# A nanobody against proteasome assembly chaperone 3

Target, proteasome assembly chaperone 3 from a Candidatus Lokiarchaeota archaeon (possibly a single domain): MKAIIERSKQLDKIKIHISIFTLHKSYLVLISDQETMGIGNVTLGIPPSIEGMKVSAATHQLFGVQQKILSNIIVEKISSFFNAPVLLLLFLKSISDDQEISKPLILFLNEILIDIPKNGNI

Starting nanobody (VHH): QVQLVETGGGLVQPGGSLKLSCAASGSTSGITDRGWYRQAPGKQRELVATMLGNDPAISEDSVKGRFTISRDNAKNTVYLQMNSLKPEDTAVYYCNAWVLAPNGRFYWGQGTQVTVSS

Predicted structure:
Amino acid sequence: MKAIIERSKQLDKIKIHISIFTLHKSYLVLISDQETMGIGNVTLGIPPSIEGMKVSAATHQLFGVQQKILSNIIVEKISSFFNAPVLLLLFLKSISDDQEISKPLILFLNEILIDIPKNGNI
Amino acid sequence: QVQLVETGGGLVQPGGSLKLSCAASGSTSGITDRGWYRQAPGKQRELVATMLGNDPAISEDSVKGRFTISRDNAKNTVYLQMNSLKPEDTAVYYCNAWVLAPNGRFYWGQGTQVTVSS
Repeated sequence: MKAIIERSKQLDKIKIHISIFTLHKSYLVLISDQETMGIGNVTLGIPPSIEGMKVSAATHQLFGVQQKILSNIIVEKISSFFNAPVLLLLFLKSISDDQEISKPLILFLNEILIDIPKNGNI
Repeated sequence: QVQLVETGGGLVQPGGSLKLSCAASGSTSGITDRGWYRQAPGKQRELVATMLGNDPAISEDSVKGRFTISRDNAKNTVYLQMNSLKPEDTAVYYCNAWVLAPNGRFYWGQGTQVTVSS
């Protein structure tokens, strides 16, 4: 399985790694502040339509208790961007819930998405 | 569909100031993130400042303390106040907007030229 995105960025005092993999009509996203990837928080994002079938747009927390709000924001954005289901693993060990990393991380994510061409626009 | 129009660029001397505007029109209710980017000749586009929802902006280190992003919700407009301008700030300045729904995408303006020269 090969990543379509593998990016890292130093965000203040921590380094964030983001990897995006293609699955069949869906995506796996791994985000970590560690050099190795763990499970962390697991969240599923579902766009409003998949292959012409109407579904309810939703985010579903599948595992983990920390970073719920951040995980929902990330997975909602990515699933909307790709118009496809997204499974997110968010593995943050150096950051407590009371530390503010969400803005720098969302900015980094936006830069990654800006760089992905969307041929379906035509 | 969202259209973005930048205004306020121009020629200014070093140490001067400019205020850029980015007016959004069309289906603007889905905009959640707004940003300013710049691209100098021969260089890659770089982030200057951004506003995530209603939160204060995050600025790139080279412009921190000199550039400020702000908004006027009634006009669907974001601004970039640029102070203490330097020749290295010369670039085409673009605004963008992230629209979450129905299909998430970034929209871009056409850009406005800022030239800092004596």

The site was largely helical, with target Lys77, Ser80 and Phe81 on one stretch and Lys103, Ile106, Leu107, Asn110, Leu113 and Ile114 on another. The binder's CDR3 reached both, its CDR1 met Lys77 and Asn110, its CDR2 covered the Lys103 to Leu107 end, and its framework met Ile114 and Asp115. Numbering is sequential along each chain, not by an antibody scheme.

All structures and outcomes here were computed, and none was measured. Each round made replacements in the parent sequence, the best design up to that point.

## The central face and the CDR loops

In round 1, I'd call Thr50Leu + Phe106Leu a heavy loser for predicted binding. In the parent, binder Thr50 lay against target Leu107, and binder Phe106 covered target Asn110, Leu113 and Ile114. The variant could not be placed reliably. Leucine may have been too small to stand in for the ring, or too bulky at position 50. The parent was kept.

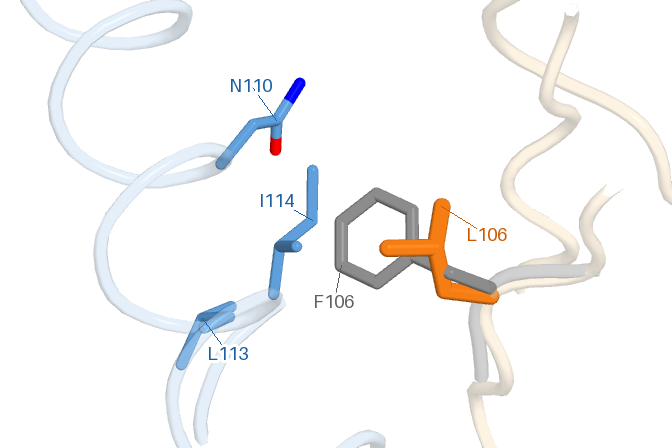
Phe106Leu, laid onto the parent's pose, beside target Asn110, Leu113 and Ile114, with the old side chain gray, the new one orange and target residues blue. In every panel, a dashed line is a polar contact in that particular model; the discussion ignores those that don't recur across predictions.

With Leu100Ser + Asn103Arg in place in round 2, predicted binding rose, and both were carried forward. Binder Ser100 only grazed target Ser80, giving up leucine's contact with target Glu76 and its backbone hydrogen bond to Ser80. Binder Arg103 settled against target Asn83, which the shorter asparagine had hardly reached. Binder Gly104 lost hydrogen bonds to Ser80 and target Lys118 but kept its backbone-to-backbone bond with Ser80. Arginine's reach may have helped, though neither replacement was tested alone.

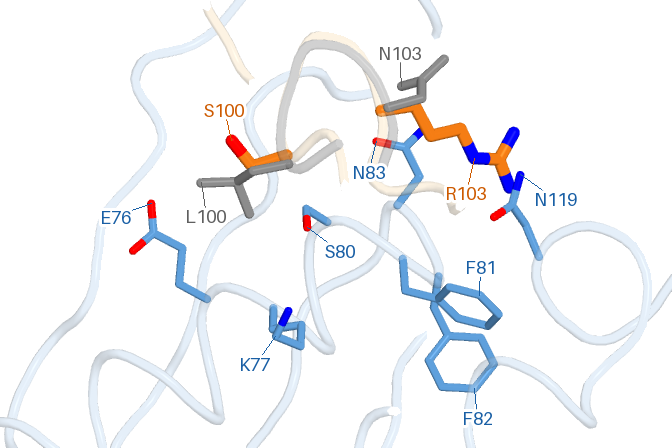
Leu100Ser + Asn103Arg near target Glu76, Ser80 and Asn83.

In round 3, the Thr32Ser variant's computed affinity improved over the parent's, and it became the new parent. Neither residue at this CDR1 position held a lasting contact with the target, and binder Phe106 lost touch with target Leu113. The contacts did not explain the gain.

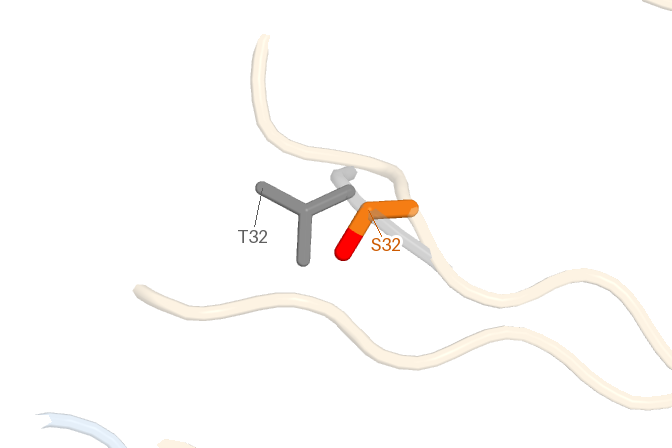
Thr32Ser, with no target residue close enough to be drawn.

## CDR2 against target Lys103, Ile106 and Leu107

For Leu52Pro + Asp55Asn in round 4, the predicted verdict was strongly unfavorable, and the pair was dropped. Binder Leu52 had spanned target Lys103, Ile106 and Leu107, whereas proline reached only Leu107. Asn55 still rested on Lys103 but lacked a complementary charge. Elsewhere, binder Ile58 met Leu107, binder Phe106 regained target Leu113, and binder Tyr37 left target Ile114. Lost hydrophobic coverage, a constrained backbone or the missing charge could each have contributed.

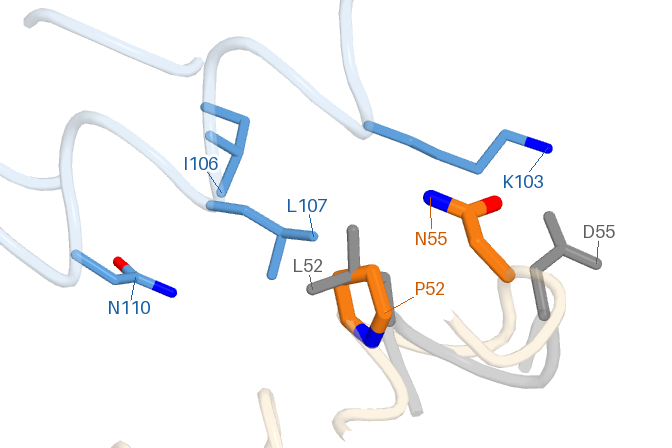
Leu52Pro + Asp55Asn beside target Lys103, Ile106 and Leu107.

Relative to the parent, Leu52Tyr in round 5 made a poorer predicted binder and was not kept. Tyrosine retained target Lys103 and Ile106 but lost Leu107. Since this replacement came alone, it suggested that branched leucine fitted the patch better than a larger, flat ring.

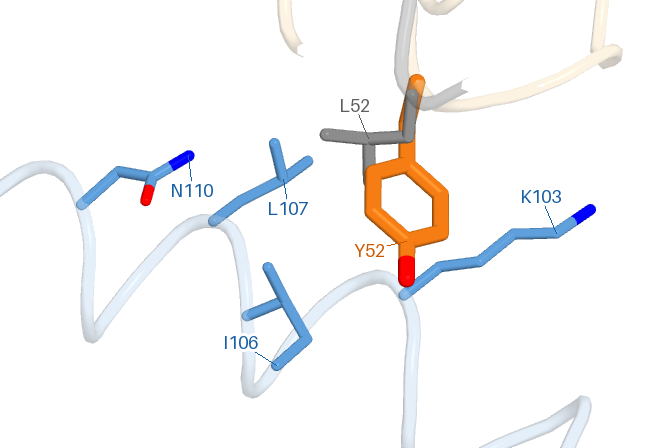
Leu52Tyr beside target Lys103, Ile106 and Leu107.

## CDR3 along target Lys77, Ser80 and Phe81

I'd call round 6's Trp98Tyr + Gly104Met a loser by a wide margin in the prediction. Binder Trp98 had lain against target Lys77 and Phe81, while binder Gly104 hydrogen-bonded to target Ser80, backbone to backbone. The variant had no dependable placement and was discarded. A smaller ring may have covered too little, and methionine may have crowded the backbone's close approach.

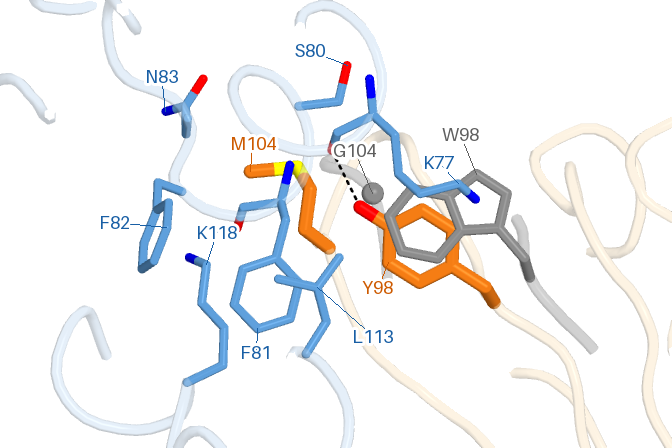
Trp98Tyr + Gly104Met near target Lys77, Ser80 and Phe81.

With Gly104Asn + Phe106Thr in round 7, predicted binding fell sharply, leaving the parent unchanged. The modelled complex was too uncertain to read new contacts from. The pair added a side chain where the binder's backbone met target Ser80 and removed the ring covering target Asn110 and Ile114. Either could have unseated CDR3.

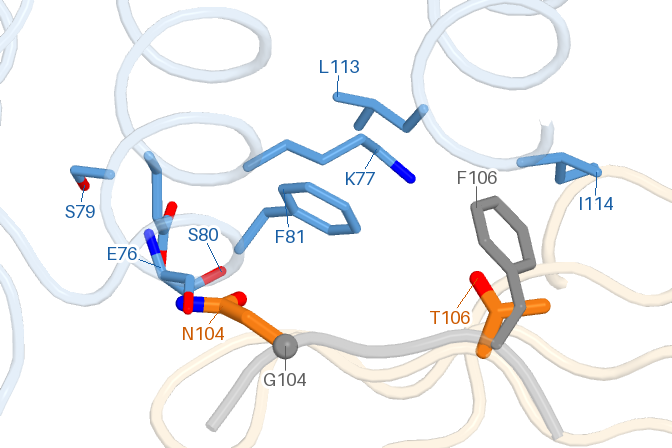
Gly104Asn + Phe106Thr, laid onto the parent's pose, near target Ser80, Phe81, Leu113 and Ile114.

In round 8, the Ser100Gly variant's computed affinity was on par with the parent's, so serine stayed. Glycine made a backbone hydrogen bond to target Ser80, which serine had merely brushed. The serine side chain apparently contributed little, and the added bond brought no evident benefit.

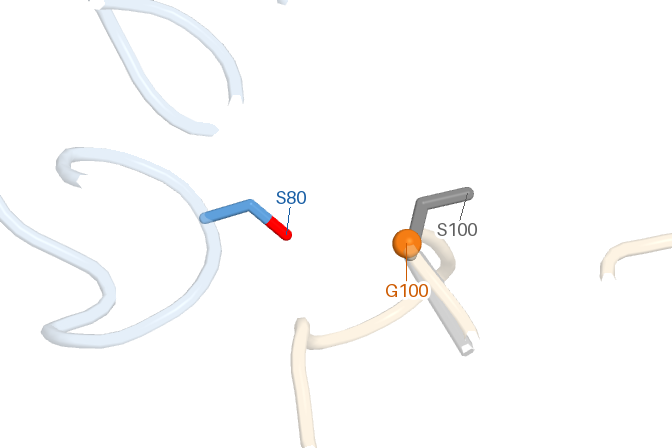
Ser100Gly beside target Ser80.

Looking at Trp98Tyr + Gly104Ser in round 9, the predicted verdict was very unfavorable, and neither was retained. No trustworthy pose emerged to compare with the parent's hold on target Lys77, Phe81 and Ser80. Serine is much smaller than methionine, so the bulk at binder position 104 was unlikely to be the whole explanation for round 6.

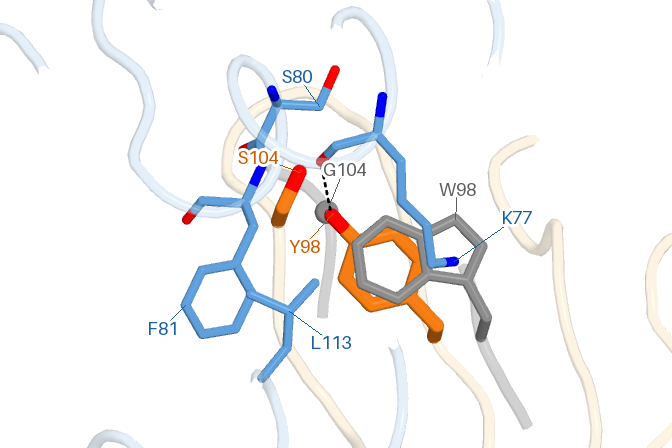
Trp98Tyr + Gly104Ser near target Lys77, Ser80 and Phe81.

## CDR1 beside target Lys77 and Asn110

Relative to the parent, Asp33Glu + Arg34Met in round 10 made a better predicted binder, and both were carried forward. Binder Glu33 preserved aspartate's salt bridge with target Lys77 and hydrogen bond to target Asn110. Position 34 had no persistent target contact before or after. Elsewhere, binder Pro56 gained a backbone hydrogen bond to target Lys103, binder Phe106 added target Phe81 and Leu113, and binder Thr50 left target Leu107. The longer acid, or the removal of a positive charge near a lysine-bearing site, may have let the binder seat better; the two effects were not separated.

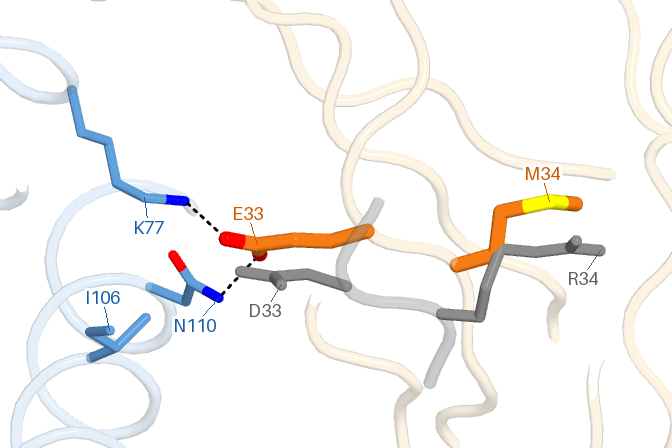
Asp33Glu + Arg34Met near target Lys77, Ile106 and Asn110.

## The CDR3 tip and the surrounding interface

I'd call Pro102Gly + Gly104Ala, in round 11, a large predicted loss, and the parent stood. Binder position 102 lost its faint contact with target Pro48. Ala104 leaned on target Ser80 without glycine's backbone-to-backbone bond. Binder Arg103 also left target Asn83, and binder Pro56 lost its bond to target Lys103. Even a methyl group may have displaced the tip, although removing proline could also have loosened it.

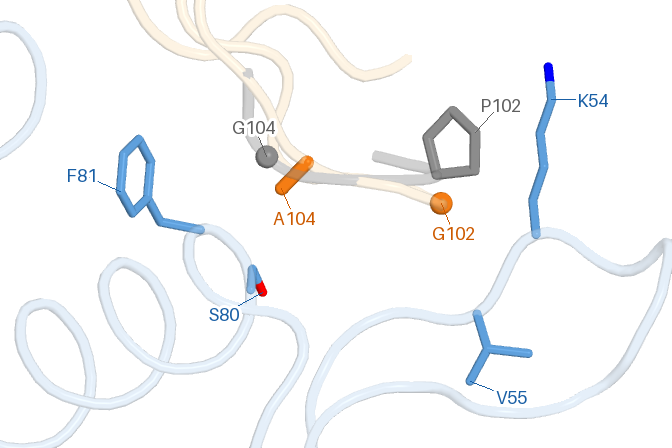
Pro102Gly + Gly104Ala near target Ser80 and Phe81.

With Arg103Tyr + Gly104Arg in round 12, predicted binding dropped steeply, and the pair was set aside. Tyr103 removed a positive charge close to target Lys118 but lost the contact with target Asn83. Binder Arg104 reached target Pro48 and Ser80, hydrogen-bonding to the latter, and binder Thr50 returned to target Leu107. These additions apparently did not make up for losing Asn83 and the backbone pairing with Ser80.

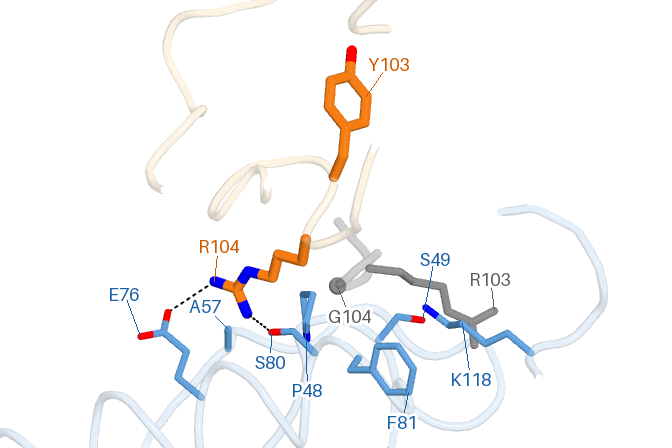
Arg103Tyr + Gly104Arg near target Pro48, Ser80 and Lys118.

In round 13, the Ser100Gln + Phe106His variant's computed affinity declined far below the parent's, and it went no further. Binder Gln100 hydrogen-bonded to the backbone of target Glu76 and, through its own backbone, to target Ser80. Binder His106 kept target Asn110 and Ile114 but lost Phe81 and Leu113. The smaller, more polar ring was a plausible cause, though glutamine could not be cleared.

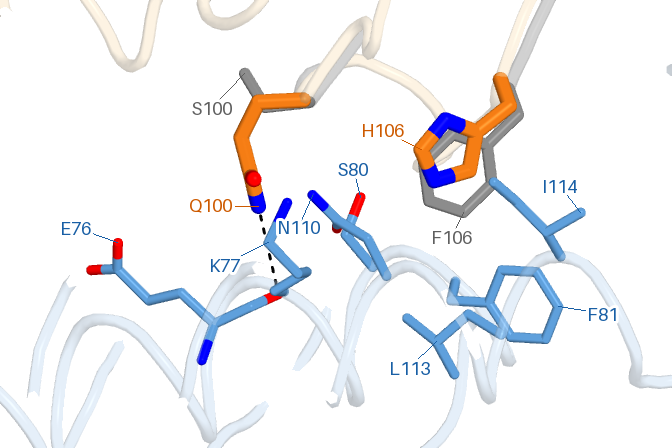
Ser100Gln + Phe106His near target Glu76, Ser80, Phe81, Asn110, Leu113 and Ile114.

For Trp98Tyr + Pro102Met in round 14, the predicted verdict was unfavorable, so the parent remained. Binder Tyr98 lay along target Lys77 and hydrogen-bonded to its backbone, but no longer reached target Phe81. Binder Met102 skimmed target Pro48, as proline had, and also Ser80. Every variant with Tyr98 fared worse, consistent with a need for tryptophan's broader ring, but each carried a second replacement.

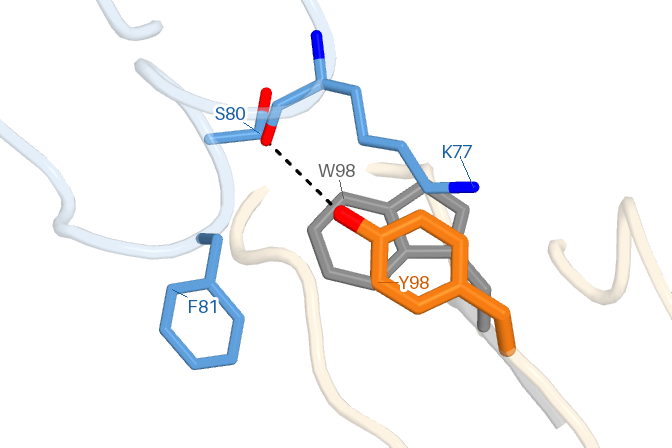
Trp98Tyr beside target Lys77, Ser80 and Phe81.

Relative to the parent, Phe106Tyr in round 15 made an equivalent predicted binder and was not adopted. Tyrosine kept target Phe81, Asn110, Leu113 and Ile114 and added a hydrogen bond to Asn110, while binder Asp55 gained a salt bridge with target Lys103. The six-membered ring seemed to be what mattered, with the new polar contacts perhaps only repaying the cost of shedding water.

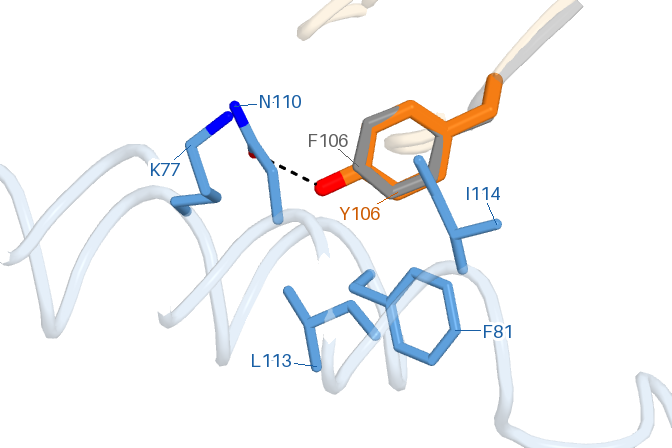
Phe106Tyr among target Phe81, Asn110, Leu113 and Ile114.

I'd call round 16's Ser100Gly + Gly104Ser a decided loser, with far weaker predicted binding, and it was dropped. Binder Gly100 had no stable target contact, Ser104 rested on target Ser80 without the backbone pairing, and Arg103 left target Asn83. Ser100Gly had been neutral in an earlier parent, which pointed toward Gly104Ser as the likelier cause.

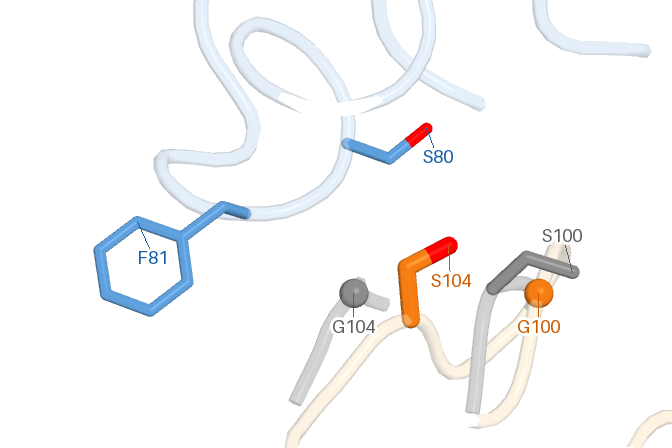
Ser100Gly + Gly104Ser near target Ser80 and Phe81.

With Asp55Glu + Gly104Ser in round 17, predicted binding fell, and the parent was retained. Binder Glu55 formed a salt bridge with target Lys103, where aspartate had simply made contact. Binder Ser104 again lacked the backbone bond with target Ser80, and binder Arg103 again lost target Asn83. The salt bridge may have softened the loss, but its own value was not isolated.

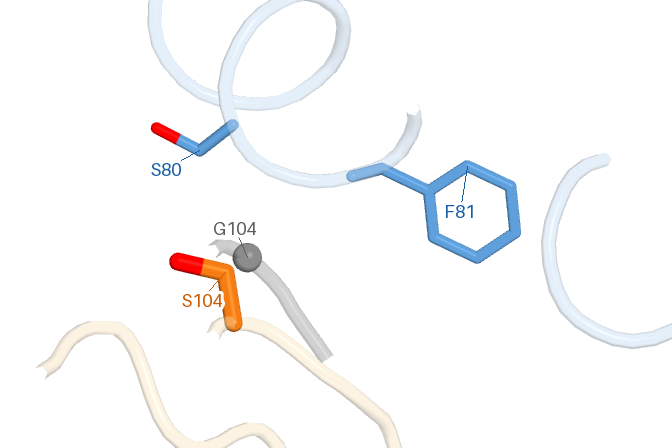
Gly104Ser beside target Ser80 and Phe81.

In round 18, the Arg103Gln + Gly104Ser variant's computed affinity declined relative to the parent's, and it was not kept. Binder Gln103 removed the like charge near target Lys118 but held neither Asn83 nor any other target residue. Binder Ser104 once more touched target Ser80 without pairing with its backbone. Any relief of repulsion appeared too small to compensate.

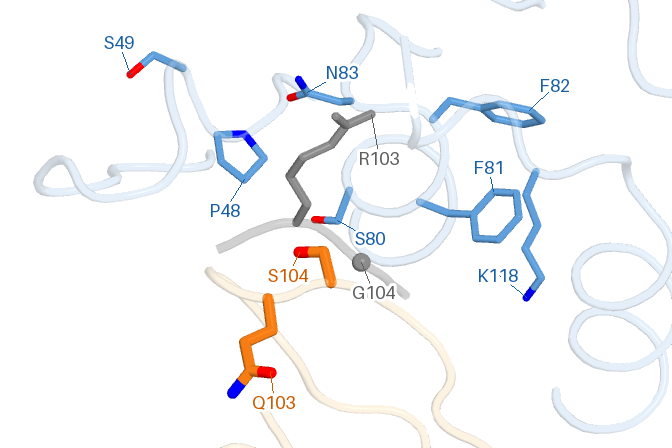
Arg103Gln + Gly104Ser near target Ser80, Asn83 and Lys118.

## What the target wants from a binder

The best design came from round 10 and carried Thr32Ser + Asp33Glu + Arg34Met + Leu100Ser + Asn103Arg. Its predicted binding was far better than the starting nanobody's, and its modelled interface was confident.

Final sequence: QVQLVETGGGLVQPGGSLKLSCAASGSTSGISEMGWYRQAPGKQRELVATMLGNDPAISEDSVKGRFTISRDNAKNTVYLQMNSLKPEDTAVYYCNAWVSAPRGRFYWGQGTQVTVSS

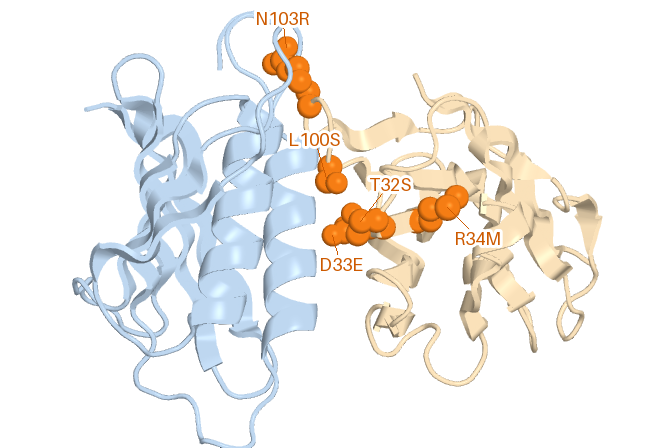
The whole final complex, with the target pale blue, the binder pale orange and side chains that differ from the start as orange spheres.

The predictions favored broad hydrophobic coverage of the helices. That meant binder Trp98 against target Lys77 and Phe81, phenylalanine or tyrosine at binder 106 across target Phe81, Asn110, Leu113 and Ile114, and binder Leu52 over target Lys103, Ile106 and Leu107. In the final model, binder Tyr37 and Trp108 also covered target Ile114, and binder Leu47 and Ala57 met target Leu107.

Around that core, they favored an acid at binder 33 for target Lys77 and Asn110, and glycine at binder 104 for backbone pairing with target Ser80. Binder Asp55 and Pro56 engaged target Lys103, and binder Arg103 reached target Asn83 despite the nearby Lys118. Serine or glycine suited binder 100, while the favored Ser32 and Met34 made no lasting target contact.

The predictions argued most consistently against a side chain at binder 104, although those replacements always came in pairs. They also disfavored tyrosine at 52 and, in paired replacements, proline at 52, tyrosine at 98, and leucine, threonine or histidine at 106. Extra hydrogen bonds and salt bridges did not rescue predicted binding in variants that had lost ring coverage or the backbone pairing with target Ser80.